# Reading an Acidic, Tryptophan-Bearing Surface with a Nanobody

The target was a bacterial lipocalin-like domain-containing protein, and the binder was a nanobody of 118 residues. The site posed a mixed chemical problem. Two target tryptophans, W57 and W92, offered broad aromatic surfaces, with P56, G58 and G93 beside them. Around these lay acids: E55, E67, D75 and D81. A binder therefore needed flat or greasy groups for the tryptophans, positive charge for the acids, and polar groups for whatever hydrogen bonds remained.

Structures and binding effects alike were computed from models, and no experiment has tested them. Residues are numbered sequentially along each chain.

Target sequence: MGPATMRKVMVCAAALAMALGSAVDAQAQDPSHRFGKWQMESDNPPPFINIMTYEPWGDGGMSITVESTNARGQDNAWGYDTMFDGEFREVWGQENAQTAVEWVNERTTRISNMRNGRVTQVIINTLSEDGNTISNEYVRLDENGKITGVGHAVYRRISQ

Starting nanobody: QVQLVESGGGLVRPGGSLRLSCAASGSIDSIYKMGWYRQAPGKQRELVARITDSGSTYYADSVKGRFTISRDNAKNAVYLQMNSLKPEDTAVYYCNAIIKVSTYRRYWGQGTQVTVSS

Folding the sequences together gives this model.
């Protein structure tokens, strides 16, 4: 029981510390720093555009709307709401889709995208220190939870 | 084709009241949420109030306690009761909604002017 017992104690302590840290960070963490409109940086020519809008939702939560136009000029919108509590909520504008969001730290959230009952993607969403850029790392998962790819996008703030 | 039509704007003295109305028309499958934004000259458009299909509401801090949003699902309409109006409330007010026809899109009204002046 030597190293394994030490490892179990360390895991439990780490989990408790992360839970306590998450609760404290959630109260200190402020979604209002993300509020506004954000345009995806892209080399795709017009009419392509992707706009992410963050707005208040509930008491201390956030509503996310993504509005896009593809290369053929076809418009689409989808979105979801979160209390940053790790609870899955429906994504309107997508079928059989749910999203959960939780704080990682004061500038970074983890976004878990579920499709048809399985998490298929995790996004690490990071607000820059100056508050004007959001970096998304898109981590794709297969049915066994293995990472199959990582994508990247940058959004630049276009309005508060 | 979906259209949002606002009404009820106008000129009112400080302390007065106005009621804005917005109705969505056209072939509409569903409306997720409706709300009001405003834009004063030289300023960015800001969210004033919003109501979801379940009735959950949001109000900007600057209007809490003075403005009330409500929704009539049968008429596809949203209303903004604006009481205790201040000169700082002067703006063009825009109706906004997330509406599904075949897919969801955000729609905007043309705007209605509200002027609060003595």
């Amino acid at each position: 029981m030597g190293p394994a017992t030490m490892r179990k104690v360390m895991v439990c302590a780490a989990a408790l510390a992360m839970a306590l840290g998450s609760a404290v960070d959630a109260q200190a963490q402020d979604p209002s720093h993300r509020f506004g409109k954000w345009q995806m940086e892209s080399d795709n020519p017009p009419p392509f555009i992707n706009i992410m809008t963050y707005e208040p939702w509930g008491d201390g939560g956030m509503s996310i709307t993504v509005e896009s136009t593809n290369a053929r000029g076809q418009d689409n919108a989808w979105g979801y709401d979160t209390m940053f509590d790790g609870e899955f909520r429906e994504v309107w504008g997508q079928e059989n889709a749910q999203t959960a969001v939780e704080w990682v730290n004061e500038r970074t959230t983890r976004i878990s995208n579920m499709r048809n009952g399985r998490v298929t993607q995790v996004i690490i969403n990071t607000l820059s220190e100056d508050g004007n850029t959001i970096s998304n790392e898109y981590v794709r998962l297969d049915e066994n939870g293995k990472i199959t790819g990582v994508g990247h996008a940058v959004y630049r703030r276009i309005s508060q | 084709q979906v259209q949002l039509v606002e009404s009820g704007g106008g000129l009112v003295r400080p302390g007065g009241s106005l009621r804005l109305s917005c109705a969505a028309s056209g072939s509409i499958d569903s409306i997720y949420k409706m709300g009001w934004y405003r834009q004063a000259p030289g300023k960015q458009r800001e969210l004033v109030a919003r109501i979801t299909d379940s009735g959950s509401t949001y109000y900007a801090d600057s209007v809490k306690g003075r403005f009330t949003i409500s929704r009539d699902n049968a008429k596809n309409a949203v209303y903004l009761q604006m009481n205790s109006l201040k000169p700082e409330d002067t703006a063009v007010y825009y109706c906004n909604a997330i509406i599904k026809v075949s897919t969801y899109r955000r729609y905007w009204g043309q705007g209605t002017q509200v002027t609060v002046s003595s």

In the starting model, the binder's Y32 (CDR1), I98 and Y104 (both CDR3) packed on the target's W92. K33 (CDR1) hydrogen-bonded to S63, and Y58 (CDR2) rested on P56. Three arginines faced acids: R50 (CDR2) met E55, R105 (CDR3) lay against D75, and R106 (CDR3) paired with E67. From the framework, Y37 hydrogen-bonded to E55.

## 1. Y32->K, I98->R and R105->K

This candidate changed one CDR1 residue and two CDR3 residues. On this prediction, the three changes together would make binding weaker, so the starting design was kept.

Before the changes, Y32 packed on the target's W92 and hydrogen-bonded to D81, I98 also packed on W92, and R105 lay against D75. The model settled on no reliable pose for the new side chains. One plausible reason is that two residues covering a tryptophan had become long, charged chains, though the trial cannot separate the three effects.

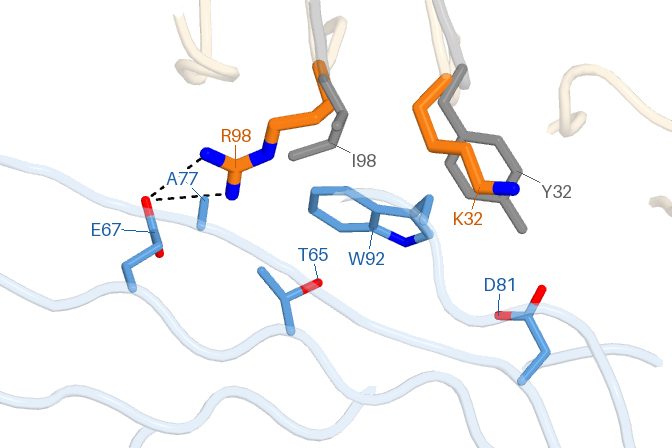
Close-up of Y32->K and I98->R, with the old side chains in gray, the new ones in orange, and target residues including W92, D81 and E67 in blue. Here and below, any dashes link polar atoms that lie close in one sampled model; the discussion ignores those that don't recur across predictions.

## 2. Y58->R

Y58 sits in CDR2, at the P56 side of the site. Per the model, Y58->R probably impairs recognition of the target, and the starting design stayed in place.

The tyrosine had packed on the target's P56. The arginine was given no dependable placement. A long, flexible chain was probably a poor substitute for a ring resting on proline.

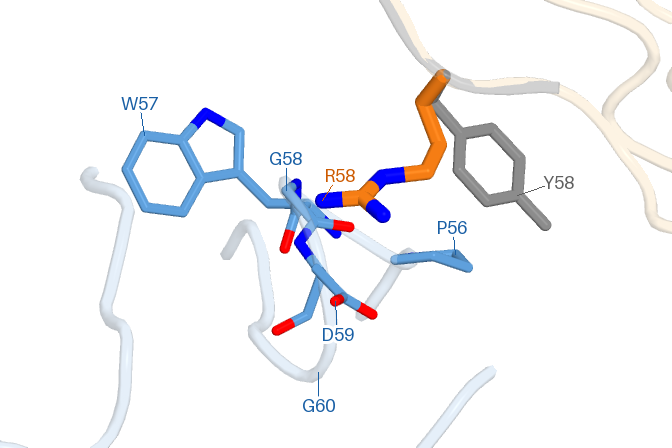
Close-up of Y58->R, laid onto the earlier design's pose, near target residues P56, W57 and G58.

## 3. K33->R, T52->N and Y104->W

This candidate combined changes in CDR1, CDR2 and CDR3. Its affinity for the target was estimated to be higher than that of the starting design, and all three changes were carried forward.

K33 had hydrogen-bonded to the target's S63; R33 reached both S63 and T65. T52 had made no steady contact, whereas N52 hydrogen-bonded to D81. W104 kept its predecessor's packing on A77, W92 and G93, along with the backbone-to-backbone hydrogen bond with A77. Elsewhere, the binder's R106 gained a salt bridge with E55, while L47 lost its packing there. The added polar contacts may have helped, but no single change can take the credit.

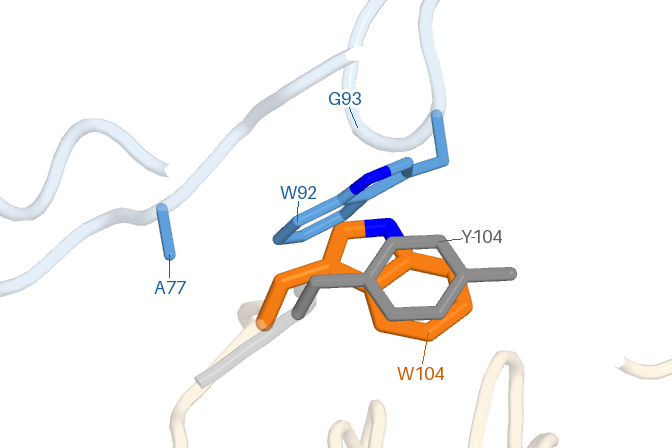
Close-up of Y104->W beside target residues A77, W92 and G93.

## 4. Y58->L

The next candidate returned to CDR2 position 58, now in the improved design. On this prediction, Y58->L would make binding much weaker, and the change was dropped.

In the best design so far, Y58 packed on both P56 and W57 of the target. No trustworthy pose emerged for the leucine. It is greasy, but it has neither an aromatic ring nor a polar group, which may be why it served poorly here.

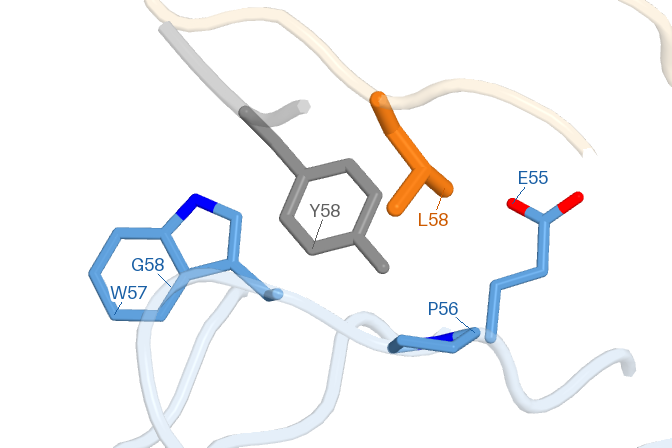
Close-up of Y58->L near target residues E55, P56, W57 and G58.

## 5. S56->R, I98->M and R106->K

Here one CDR2 residue and two CDR3 residues changed. Per the model, the combination probably impairs recognition of the target, so none of it was kept.

R56 packed on the target's W57, which S56 had hardly met, and M98 held the old packing on W92. Binder residues R50 and N52 also gained contact with W57. At 106, however, arginine had bridged E55 and E67 and hydrogen-bonded to T65; lysine kept only the E67 pairing and sat close to the target's positively charged K37. That loss and repulsion may have outweighed the gains, although the three changes were not tested apart.

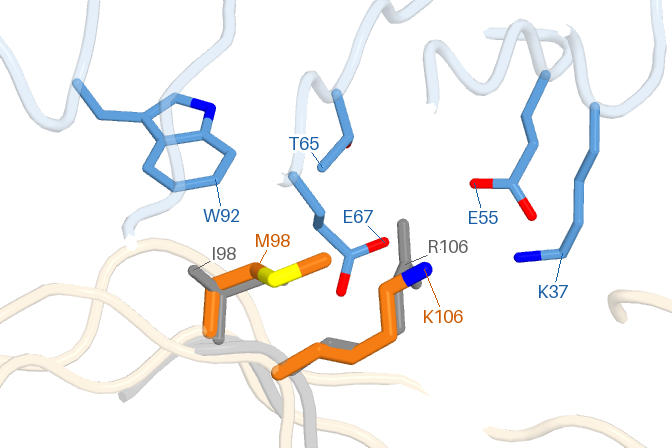
Close-up of I98->M and R106->K near target residues K37, E55, T65, E67 and W92.

## 6. R33->D, I98->L and R106->K

This candidate reversed the charge at CDR1 position 33 and altered two CDR3 positions. Its affinity for the target was estimated to be far lower than that of the best design so far, which remained unchanged.

R33 had hydrogen-bonded to the target's S63 and T65, I98 had packed on W92, and R106 had served E55, E67 and T65. The model could not place any of the replacements reliably. An aspartate facing an acid-rich surface is a likely contributor, since like charges repel, but the others may have mattered too.

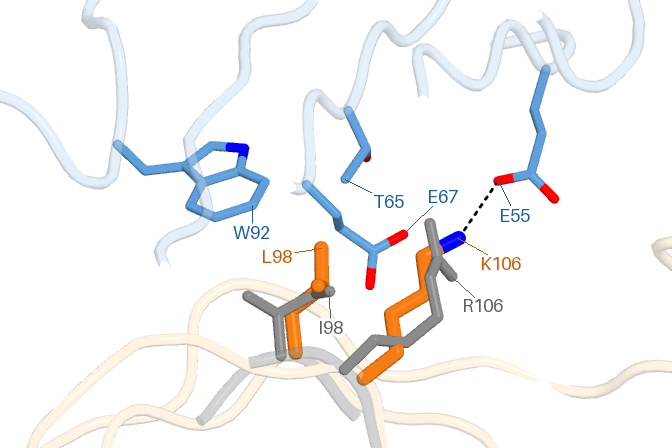
Close-up of I98->L and R106->K near target residues E55, T65, E67 and W92.

## 7. Y32->F

This single change in CDR1 removed only a hydroxyl group. On this prediction, Y32->F would make binding no different, and the tyrosine was retained.

Y32 had packed on the target's W92 and hydrogen-bonded to D81. F32 kept the packing and lost the hydrogen bond. The aromatic ring therefore probably mattered more than the hydroxyl.

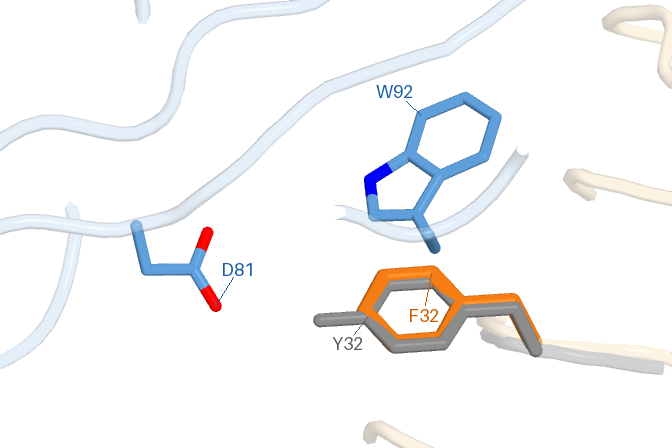
Close-up of Y32->F beside target residues D81 and W92.

## 8. Y58->R

The CDR2 change from the second candidate was tried again, this time in the improved design. Per the model, Y58->R probably impairs recognition of the target severely, and it was set aside.

The tyrosine now packed on the target's P56 and W57, so there was more contact to lose than before. Arginine again lacked a dependable pose. The same inference holds: a long, flexible chain probably replaced the ring poorly.

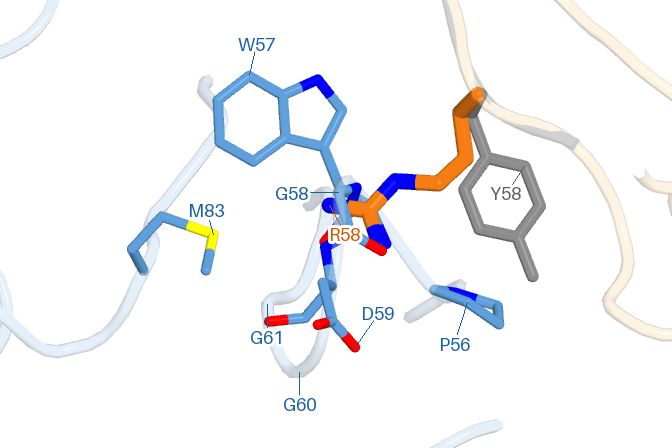
Close-up of Y58->R, laid onto the earlier design's pose, near target residues P56, W57, G58 and M83.

## 9. Y58->D

The same CDR2 position now received a short acid. The Y58->D variant's affinity for the target was estimated to be higher than that of the best design so far, and D58 was carried forward.

D58 gave up the tyrosine's packing on the target's P56 but still touched W57, and its side chain hydrogen-bonded to the backbone of G58. Binder residue Y32 lost its hydrogen bond to D81. A compact polar side chain, able to satisfy the backbone, probably suited this spot better than a large ring.

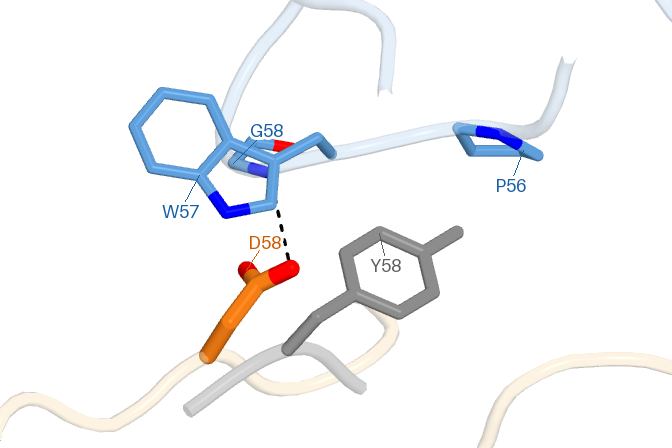
Close-up of Y58->D near target residues P56, W57 and G58.

## 10. D58->F

This candidate put an aromatic ring back at position 58. On this prediction, D58->F would make binding weaker, so D58 stayed.

F58 packed on both P56 and W57 of the target, and the binder's R106 gained a salt bridge with E67. What disappeared was the hydrogen bond to the backbone of G58, which phenylalanine's side chain cannot make. Its loss probably cost more than the extra packing returned.

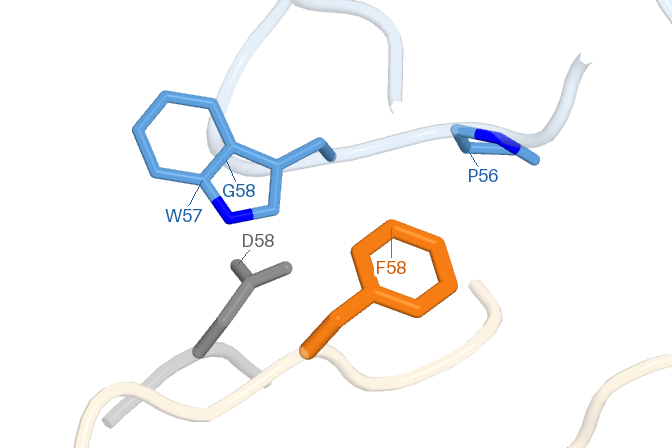
Close-up of D58->F near target residues P56, W57 and G58.

## 11. D58->N, I98->S and R106->L

One CDR2 change joined two in CDR3. Per the model, this combination probably leaves recognition of the target intact, and the best design so far was not replaced.

N58 reproduced D58's contacts with the target's W57 and the backbone of G58, and S98 still touched W92. L106 exchanged a salt bridge with E55 for packing on T65, E67 and W92, while the binder's R50 lost its hydrogen bond to the backbone of P56. Asparagine's polar side chain may have stood in for aspartate without its charge, but offsetting effects among the three changes cannot be excluded.

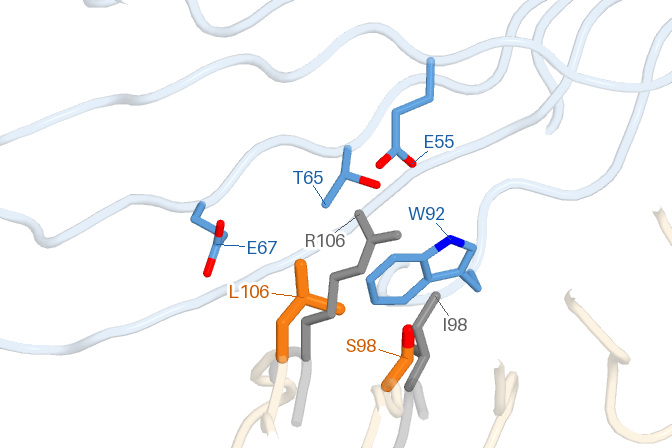
Close-up of I98->S and R106->L near target residues E55, T65, E67 and W92.

## 12. W104->V

This change replaced a large CDR3 aromatic with a small aliphatic residue. The W104->V variant's affinity for the target was estimated to be lower than that of the best design so far, and W104 was kept.

W104 had packed on the target's W92 and G93. V104 packed on A77 instead, while the backbone-to-backbone hydrogen bond with A77 survived. Nearby, the binder's Y32 gained contact with G93, and R106 switched its salt bridge from E55 to E67. Valine was probably too small to replace the lost aromatic contact with W92.

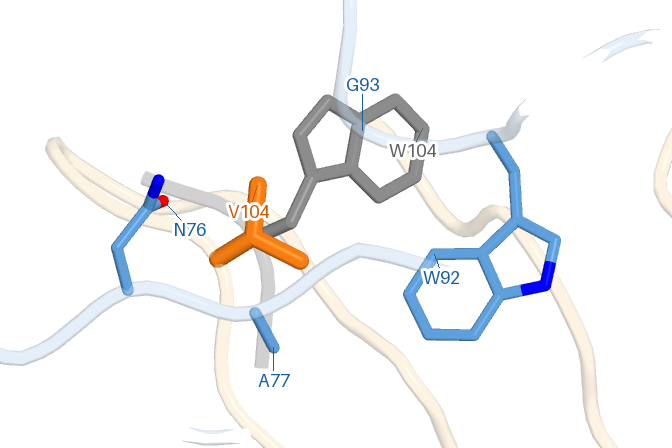
Close-up of W104->V near target residues N76, A77, W92 and G93.

## 13. Y32->W, D58->L and T103->R

This candidate altered all three CDRs at once. On this prediction, the combination would make binding much weaker, and it was discarded.

Y32 had packed on the target's E90 and W92, D58 had touched W57 and hydrogen-bonded to the backbone of G58, and T103 had hydrogen-bonded to the backbone of D75. None of the new side chains received a reliable placement. Leucine cannot make D58's hydrogen bond, a plausible part of the loss, but the changes were not separated.

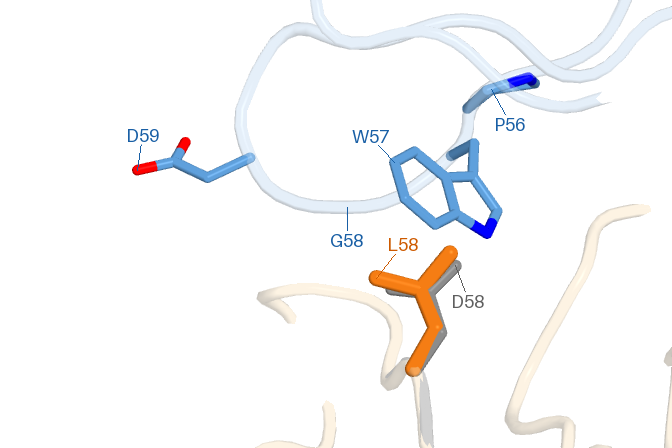
Close-up of D58->L, laid onto the earlier design's pose, near target residues P56, W57 and G58.

## 14. S54->D

S54 lies in CDR2 and made no steady contact with the target. Per the model, S54->D probably enhances recognition of the target, and D54 was carried forward.

The aspartate made no steady contact either, so the modeled interface does not explain the gain.

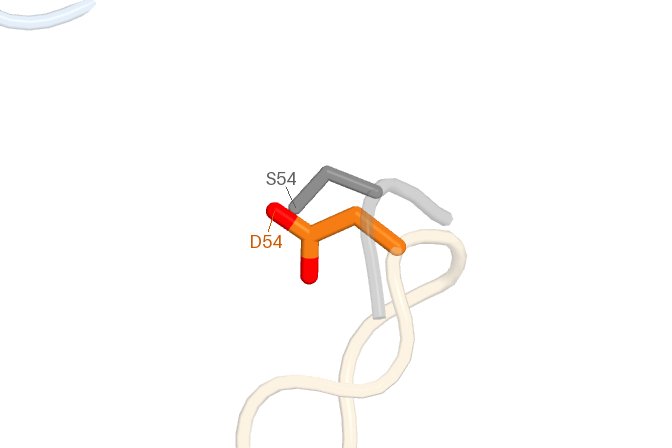
Close-up of S54->D, with no target residue close enough to be drawn.

## 15. T103->K, W104->H and R105->K

Three neighboring CDR3 residues changed together. This candidate's affinity for the target was estimated to be far lower than that of the best design so far, which was left as it stood.

H104 still packed on the target's W92 and G93, and position 103 had only marginal contact before and after. The clearest difference was at 105: arginine had packed on D75 and formed a salt bridge with it, whereas lysine held no steady contact. Losing that charge pairing probably contributed, though the smaller ring at 104 may have as well.

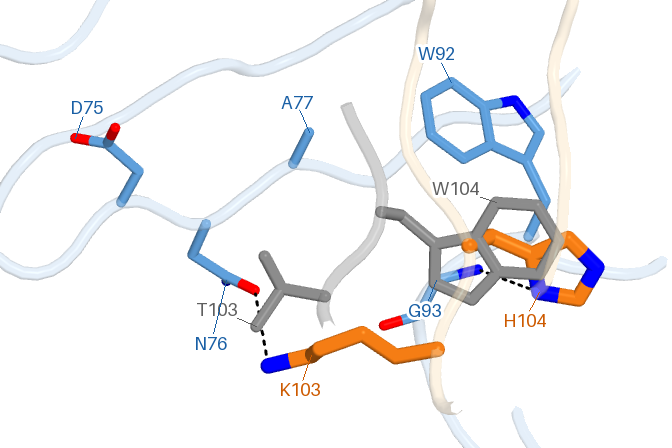
Close-up of T103->K and W104->H near target residues D75, N76, A77, W92 and G93.

## The overall best design

The best design overall carried K33->R, T52->N, S54->D, Y58->D and Y104->W. Its predicted binding was far better than the starting design's, and its modeled interface was confident.

Final nanobody: QVQLVESGGGLVRPGGSLRLSCAASGSIDSIYRMGWYRQAPGKQRELVARINDDGSTDYADSVKGRFTISRDNAKNAVYLQMNSLKPEDTAVYYCNAIIKVSTWRRYWGQGTQVTVSS

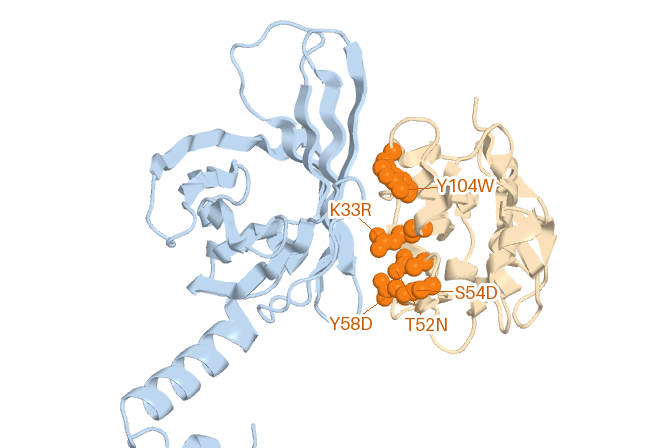
The whole final complex, with the target in pale blue, the binder in pale orange, and side chains that differ from the start as orange spheres.

## What this target wants from a binder

The predictions favor aromatic residues against the target's W92. At 104, tryptophan was preferred to valine in a direct test. At 32, a ring appeared sufficient, since phenylalanine matched tyrosine. Position 98 also touched W92, but its changes always came with others, so its best side chain remains open.

Position 58 gave the clearest lesson. The predictions favor a short polar side chain that touches W57 and hydrogen-bonds to the backbone of G58. Aspartate did this, and asparagine seemed to do it too, within a combination. Arginine, leucine and phenylalanine are best avoided there.

Positive charge suits the acids. In the final model, R33 paired with D81, R50 with E55, R105 with D75 and R106 with E55. Aspartate at 33 and lysine at 105 appeared only in weakened combinations, so caution is warranted without firm blame. Position 106 is less certain: lysine accompanied losses, yet leucine appeared in a combination that held level. R50 and the framework's Y37, which also contacted E55, were never varied.

Finally, D54 is worth keeping on the prediction alone, but its benefit has no visible contact behind it and should not be turned into a rule.